Side-chain substitutions in a minibinder against phosphoserine phosphatase

This site on phosphoserine phosphatase from Polaromonas sp. poses a problem of mixed chemistry: nonpolar side chains lie among acidic and basic ones and stretches of exposed backbone. A binder has to cover that surface while compensating the polar groups it takes away from water. The binder here has 64 residues and three helices. All structures and outcomes come from computation, and none from experiment.

Target sequence: MQPTEISPGLVVNVATPDLKLSDFKLIAFDMDSTLINIECVDEIADAAGRKAEVAAITEAAMRGEISDYKESLRQRVALLKGVSVASMDEVYRTRLRLNPGAARLVQACKDAGLKVLLVSGGFTFFTDRIRDELGIDYTRSNVLETTDGLLTGRMVDQPWGDICDGEEKRKMLLETCGQLGISPRQAIAMGDGANDLPMMGEAGLSVAYHAKPRVREQAMVAINEGGLDRLLELVK

Starting binder: SKPPTKEQMKELEEFFEEFKKEYEKTGDYGELTKYFFDFLSQYDNPKELYKEFTKKYKEWKKKQ

Co-folded model of the target and the binder:
Amino acid sequence: MQPTEISPGLVVNVATPDLKLSDFKLIAFDMDSTLINIECVDEIADAAGRKAEVAAITEAAMRGEISDYKESLRQRVALLKGVSVASMDEVYRTRLRLNPGAARLVQACKDAGLKVLLVSGGFTFFTDRIRDELGIDYTRSNVLETTDGLLTGRMVDQPWGDICDGEEKRKMLLETCGQLGISPRQAIAMGDGANDLPMMGEAGLSVAYHAKPRVREQAMVAINEGGLDRLLELVK
Amino acid sequence: SKPPTKEQMKELEEFFEEFKKEYEKTGDYGELTKYFFDFLSQYDNPKELYKEFTKKYKEWKKKQ
Repeated sequence: MQPTEISPGLVVNVATPDLKLSDFKLIAFDMDSTLINIECVDEIADAAGRKAEVAAITEAAMRGEISDYKESLRQRVALLKGVSVASMDEVYRTRLRLNPGAARLVQACKDAGLKVLLVSGGFTFFTDRIRDELGIDYTRSNVLETTDGLLTGRMVDQPWGDICDGEEKRKMLLETCGQLGISPRQAIAMGDGANDLPMMGEAGLSVAYHAKPRVREQAMVAINEGGLDRLLELVK
Repeated sequence: SKPPTKEQMKELEEFFEEFKKEYEKTGDYGELTKYFFDFLSQYDNPKELYKEFTKKYKEWKKKQ
């Protein structure tokens, strides 16, 4: 019951004796601020010189003028109208980095036989590239609409839904477990935000990565310092 | 939807104090937005907590 700090910045909230990666068949990651260092929509907007407009949308949300997260995201995406796919590629090449230990953890999981799922409130432009870089098996994220190499300012609804929010991350985890013929208790879920808690609640091992106190207290493991691969310190 | 409980209002007050600190130190408005909606997503009655947050935010900004 009591949290145990195994080493600086690595906290176990729920005892995990004899933890082995081979006990699991799936690991699911959030992308923005978990697997990667940035929030993609905002970095694209900043690169396009629209940081002040993003700030105005944030202020409107704080004043109660935006109904929910999905509407906030739609308004921020609308600011990207006219941004080129080439500019998104520049953000990928020059601003986006894997967080420390991400590649090592993913490779260790793949070596142990786990499939890898990347679920994100970000965009397929980035999740596809991260998927290819790391050899990720499954992805779900939002689709930015493009015409003639330019963003239209809209997202394209998908058969699974309109926006990949926390409930959609949970559904995708469960769907992937069903496709693999496994229990969600055979999955690991890693994230940094409260929108990751629904999928973490389904998983057999939940890991909070550099999360706010409310999130790190609800995960079985919290990595508060260092990289994603700190999880490997807990396995045999 | 249900009005916030006493415990939820206490949690909102604690969140608001932390939010103000993050607001003052960050230039990353997307992260602040994620932080805010992440908080609301923890509750069954997010619209009611949103209304209460908005009252606190407007009062705080008037003092700025």

In the starting model, binder helices 1 and 3 flank the target helix carrying Thr58, Glu59 and Met62. Binder helix 2 also touches it and reaches across to target Ala194 and Arg214. Each variant is made from the running best, initially this starting design.

Variant 1. As far as predicted binding goes, Tyr23 to Phe in binder helix 1 is detrimental. The tyrosine rests against target Glu59 and hydrogen-bonds to it, whereas phenylalanine hardly reaches it. The missing hydroxyl is the likely cause, since a bare ring offers a carboxylate little.

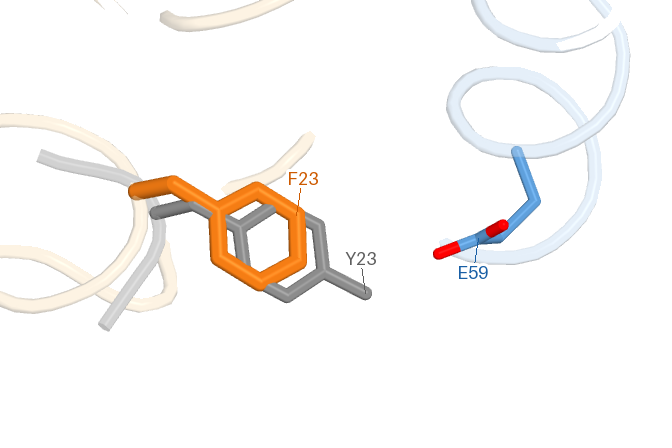
Binder Tyr23 to Phe beside target Glu59, with the old side chain gray, the new one orange and the target residue blue. Throughout, dashed lines are the polar contacts of just the one model drawn; some don't hold up in repeat predictions, and the text doesn't count them.

Variant 2. The Phe19 to Tyr variant, also in helix 1, is predicted to be a worse binder than the running best. Either ring lies against target Met62, although binder Glu22 loses its salt bridge to target Lys212. An added hydroxyl may be unwelcome at this nonpolar contact.

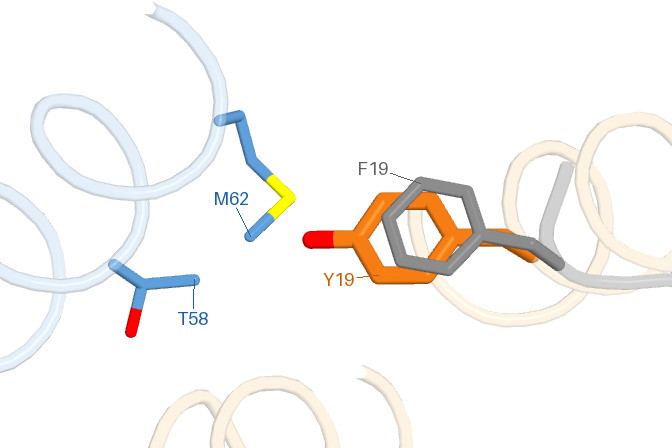
Binder Phe19 to Tyr, with target Thr58 and Met62.

Variant 3. Introduced into binder helix 3, Thr54 to Trp is a setback for modelled binding. Threonine fits against target Arg63 and Gly64; the indole instead meets Met62 and Arg63, and binder Tyr23 loses its hold on target Glu59. The large ring may disturb how the binder sits.

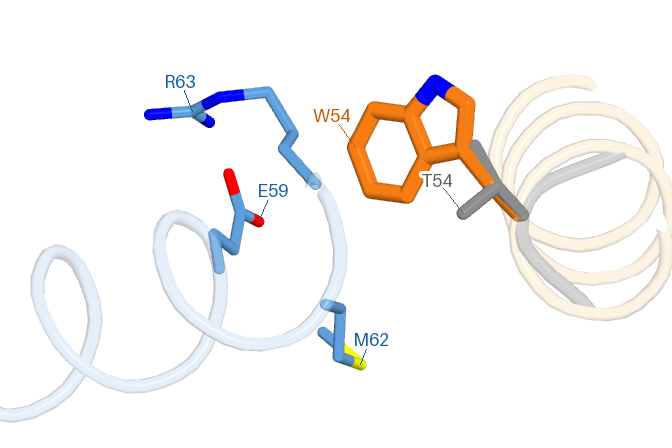
Binder Thr54 to Trp near target Glu59, Met62 and Arg63, with the old binder laid onto the new pose.

Variant 4. With Phe19 to Leu, computed binding is weaker than that of the running best. Leucine still touches target Met62, so that contact alone does not explain the result. Taken with the tyrosine variant, it suggests that this position suits a side chain both aromatic and wholly nonpolar.

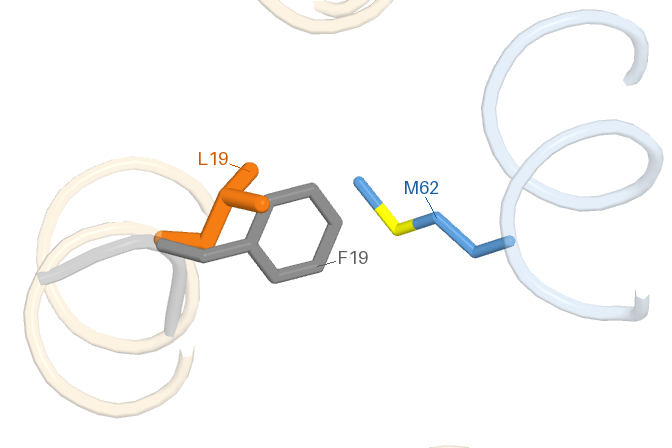
Binder Phe19 to Leu beside target Met62, with the old binder superposed on the new pose.

Variant 5. The binder bearing Gly27 to Trp is expected to perform like the running best. In the loop after helix 1, the glycine backbone hydrogen-bonds to target Lys51. Tryptophan gives up that bond and only grazes target Lys212, suggesting that the bond is dispensable and the loop has room for bulk.

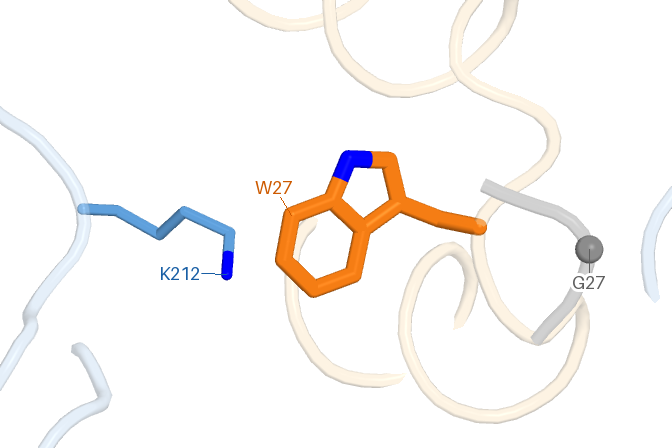
Binder Gly27 to Trp and target Lys212, with the old binder overlaid on the new pose.

Variant 6. For predicted binding, Lys34 to Asn with Phe37 to Leu is severely detrimental. In the running best, these helix 2 residues are well engaged: Lys34 forms salt bridges with target Glu39 and Asp192, and Phe37 nestles among target Ala61, Asp68, Tyr69 and Ser72. The variant cannot be placed reliably, so its contacts are unknown, and the effects of the substitutions cannot be separated.

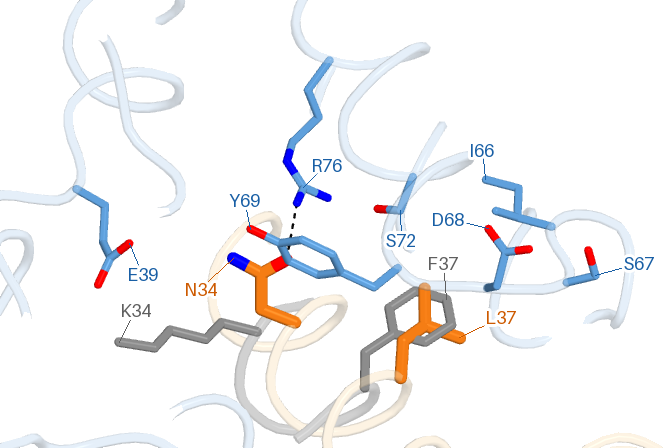
Binder Lys34 to Asn and Phe37 to Leu, with target residues including Glu39, Asp68, Tyr69 and Ser72.

Variant 7. The variant combining Glu11 to Gln and Asp38 to His is modelled as a worse binder than the running best. Binder position 11, in helix 1, loses only a marginal contact with target Arg214. In helix 2, histidine keeps the aspartate's hydrogen bond to the target Ala194 backbone but exchanges Gly193 and Asn195 for Leu197. That altered fit seems the likelier cause, though it is not isolated.

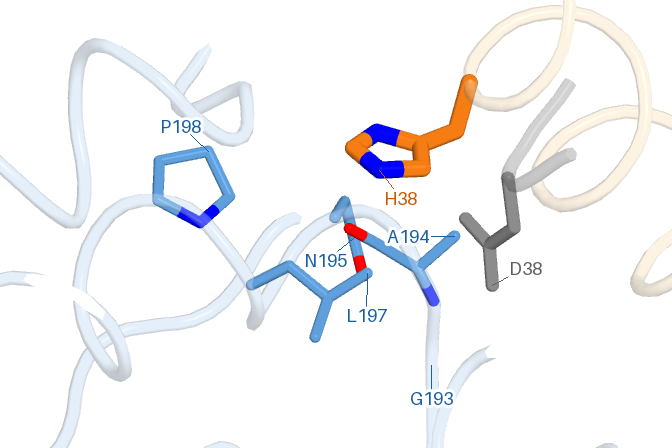
Binder Asp38 to His, with target Gly193, Ala194, Asn195 and Leu197.

Variant 8. Introduced alone, Phe37 to Gln is a major setback for predicted binding. No dependable bound arrangement emerges once the ring between target Ala61 and Tyr69 is replaced. A flexible amide probably cannot substitute for its broad nonpolar face, and loss of the ring could also account for variant 6.

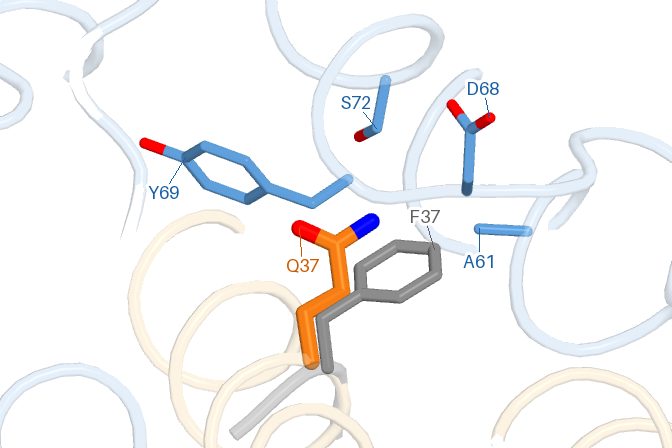
Binder Phe37 to Gln, with target Ala61, Asp68, Tyr69 and Ser72.

Variant 9. For Phe39 to Gly in binder helix 2, computed binding is weaker than that of the running best. The ring lies against target Arg214, while glycine merely brushes target Ala194. Lost packing may be compounded by glycine's tendency to destabilize helices.

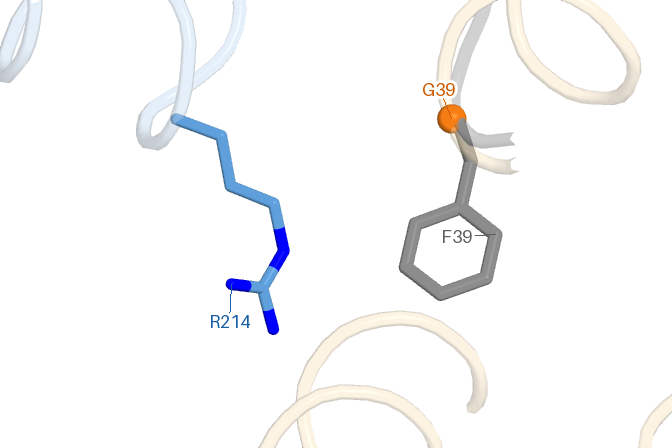
Binder Phe39 to Gly, with target Arg214.

Variant 10. The binder bearing Lys34 to Ala and Asp38 to Leu is predicted to underperform the running best. Alanine touches target Tyr69 but forfeits the salt bridges to Glu39 and Asp192. Leucine stays against target Ala194 and Asn195 without the hydrogen bond to the backbone. Nonpolar contact apparently fails to repay the polar losses, though either substitution could be responsible.

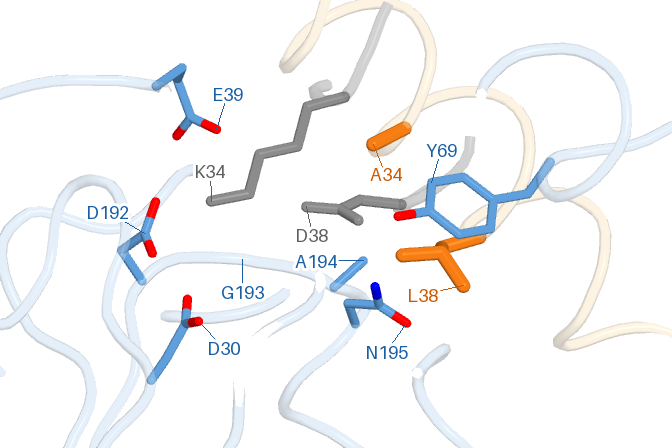
Binder Lys34 to Ala and Asp38 to Leu, with target residues including Glu39, Tyr69, Asp192, Ala194 and Asn195.

Variant 11. In terms of modelled binding, Thr54 to Gln is detrimental. Glutamine keeps the contacts with target Arg63 and Gly64 and even adds a hydrogen bond to the Arg63 backbone, so local contacts do not explain the decline. Together with the tryptophan result, it hints that a compact side chain fits better here.

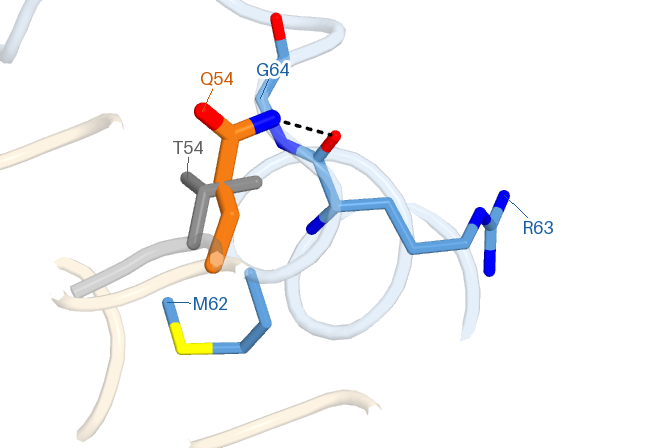
Binder Thr54 to Gln, with target Met62, Arg63 and Gly64.

Variant 12. The Tyr23 to Lys variant is predicted to be about as good a binder as the running best. A salt bridge to target Glu59 replaces the tyrosine's hydrogen bond and packing. Set beside the phenylalanine variant, this suggests that a polar partner for the carboxylate matters more than a ring.

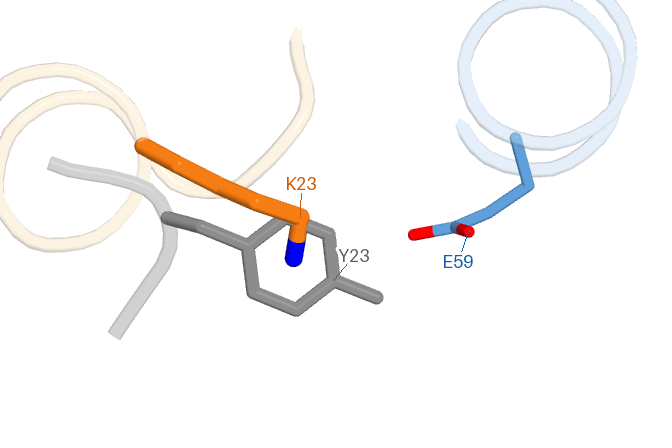
Binder Tyr23 to Lys, with target Glu59.

Variant 13. Placed in binder helix 1, Glu18 to Leu is a neutral change for computed binding. Glutamate only skims target Lys212 and Pro213, whereas leucine settles against the proline. That gain may be too peripheral to matter, or offset by contacts that binder helix 3 loses with target Arg63 and Gly64.

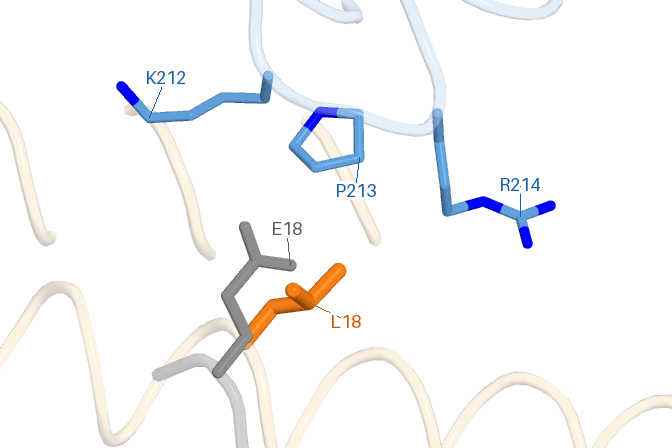
Binder Glu18 to Leu, with target Lys212, Pro213 and Arg214.

Variant 14. With Glu14 to Trp, one turn earlier in the same helix, predicted binding is on par with that of the running best. The glutamate has no persistent partner, while the indole lies against target Pro213 and Arg214. Covering more of this edge apparently brings no net benefit.

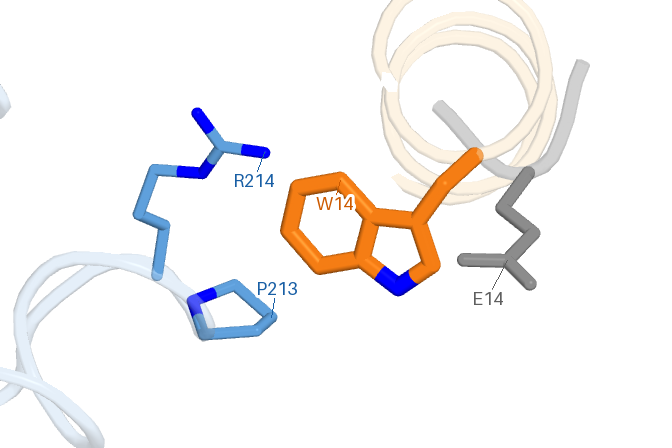
Binder Glu14 to Trp, with target Pro213 and Arg214.

Variant 15. The binder bearing Glu18 to Tyr performs like the running best in the predictions. Tyrosine, like glutamate, makes only glancing contact with target Lys212 and Pro213. Acidic, aliphatic and aromatic side chains all fare alike here, as would be expected of a rim position.

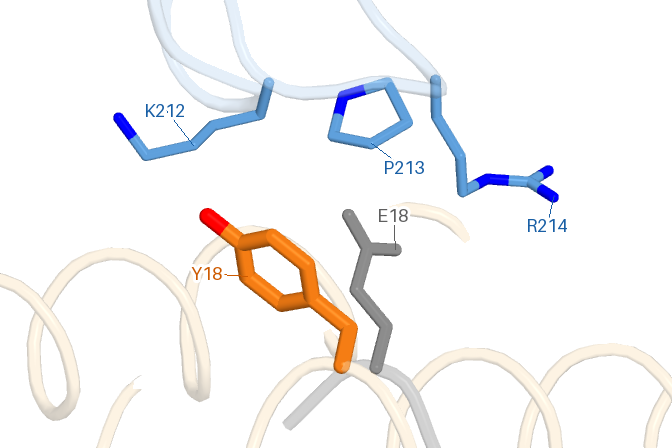
Binder Glu18 to Tyr, with target Lys212, Pro213 and Arg214.

Variant 16. As far as computed binding goes, Thr54 to Glu with Lys58 to Met, both in helix 3, is detrimental. Both positions still touch target Arg63, but binder position 54 loses target Gly64. The result agrees with a preference for compact threonine, although methionine may contribute. The starting design is still the running best.

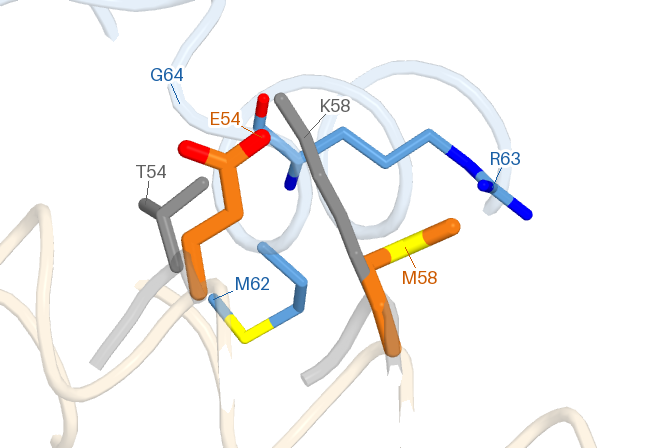
Binder Thr54 to Glu and Lys58 to Met, with target Met62, Arg63 and Gly64.

Variant 17. The Gln42 to Leu variant, in helix 2, is predicted to be a slightly better binder than the running best. Leucine gives up the glutamine's hydrogen bond to target Gln218 but stays against Leu197 and Arg214. A nonpolar side chain may better match the target's leucine and the aliphatic stem of its arginine. The substitution is carried forward.

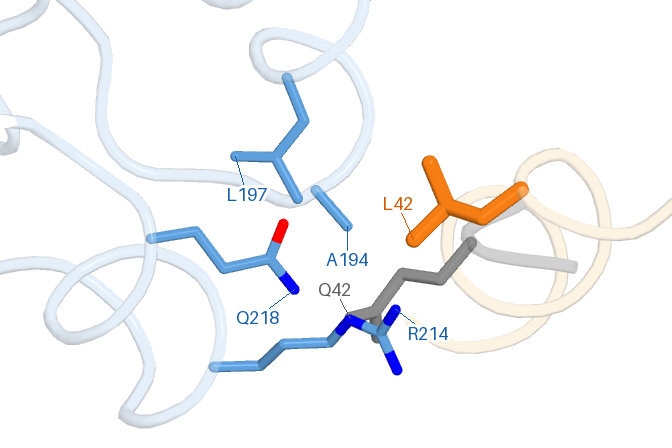
Binder Gln42 to Leu, with target Ala194, Leu197, Arg214 and Gln218.

Variant 18. Introduced into this new running best, Tyr29 to Thr is a large improvement for predicted binding. This loop residue keeps its backbone hydrogen bond to target Thr58 and sheds the ring's contact with target Lys51. No new contact explains the gain. A smaller side chain may let the loop seat more comfortably, or threonine may stabilize the start of helix 2. The substitution is kept alongside Leu42.

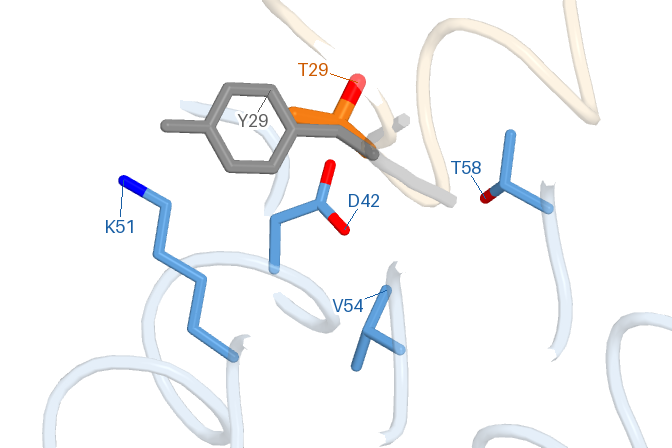
Binder Tyr29 to Thr, with target Asp42, Lys51, Val54 and Thr58.

Variant 19. The binder bearing Asp28 to Lys and Tyr50 to His is expected to outperform the running best. In the binder loop, Asp28 by now lies close to the like-charged target Glu59; lysine forms a salt bridge there while preserving contacts with target Ala55 and Thr58. In helix 3, histidine retains the tyrosine's hydrogen bond to the target Ala61 backbone and its contact with Gly64, but loses the bond to Ile66. Charge reversal is a plausible explanation, but neither substitution is tested alone. Both are carried forward.

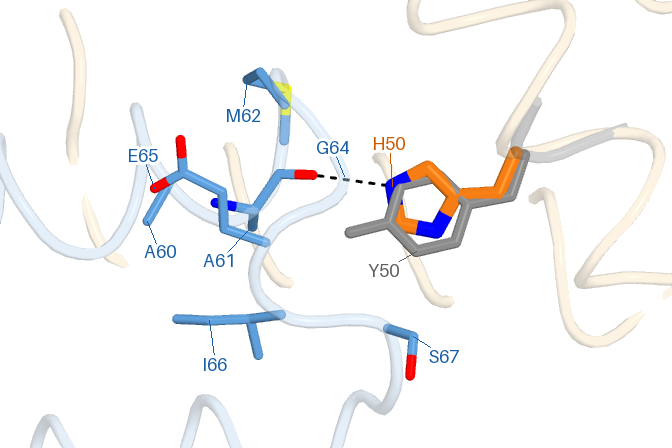
Binder Tyr50 to His, with target residues including Ala61, Gly64 and Ile66.

The best design overall is variant 19, which combines Asp28 to Lys, Tyr29 to Thr, Gln42 to Leu and Tyr50 to His. Its predicted binding is far better than that of the start, and its interface is modelled with confidence.

Final binder: SKPPTKEQMKELEEFFEEFKKEYEKTGKTGELTKYFFDFLSLYDNPKELHKEFTKKYKEWKKKQ

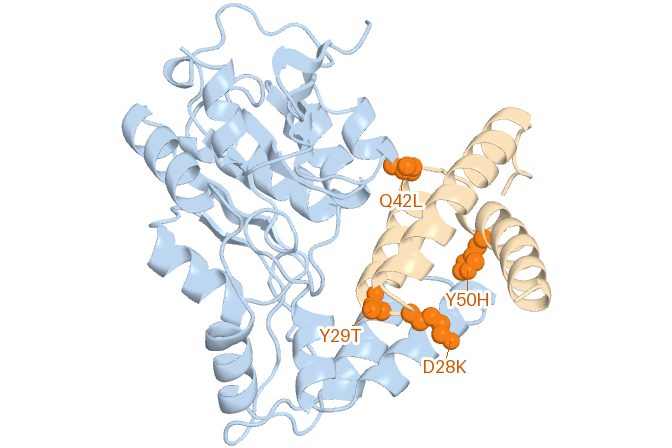
The whole final complex, with the target pale blue, the binder pale orange and the side chains that differ from the start as orange spheres.

The predictions favor an aromatic center for this interface. Binder Phe37 sits between target Ala61 and Tyr69, while binder Phe19, Phe36, Phe53 and Tyr57 gather around target Met62. Phenylalanine is preferred over the alternatives tried at binder positions 19 and 37; the other rings in this group are supported by modelled contacts alone.

Around that center, the predictions favor compact side chains and complementary polarity. The binder does best with threonine at 29, whose backbone bonds to target Thr58, and threonine at 54, beside target Arg63 and Gly64. Target Glu59 appears to want a hydrogen-bond donor or a positive charge, supplied in the final design by binder Tyr57 and Lys28, the latter assessed only together with His50. Leucine at binder position 42 offers a slight advantage near target Arg214.

The predictions argue against removing the binder's rings at 37 or 39, lengthening the side chain at 54, or stripping the polar group from 23. Binder Lys34 and Asp38 are best retained, although that evidence comes only from paired substitutions. Extra nonpolar bulk at binder positions 14, 18 and 27 is tolerated but brings no predicted gain in binding.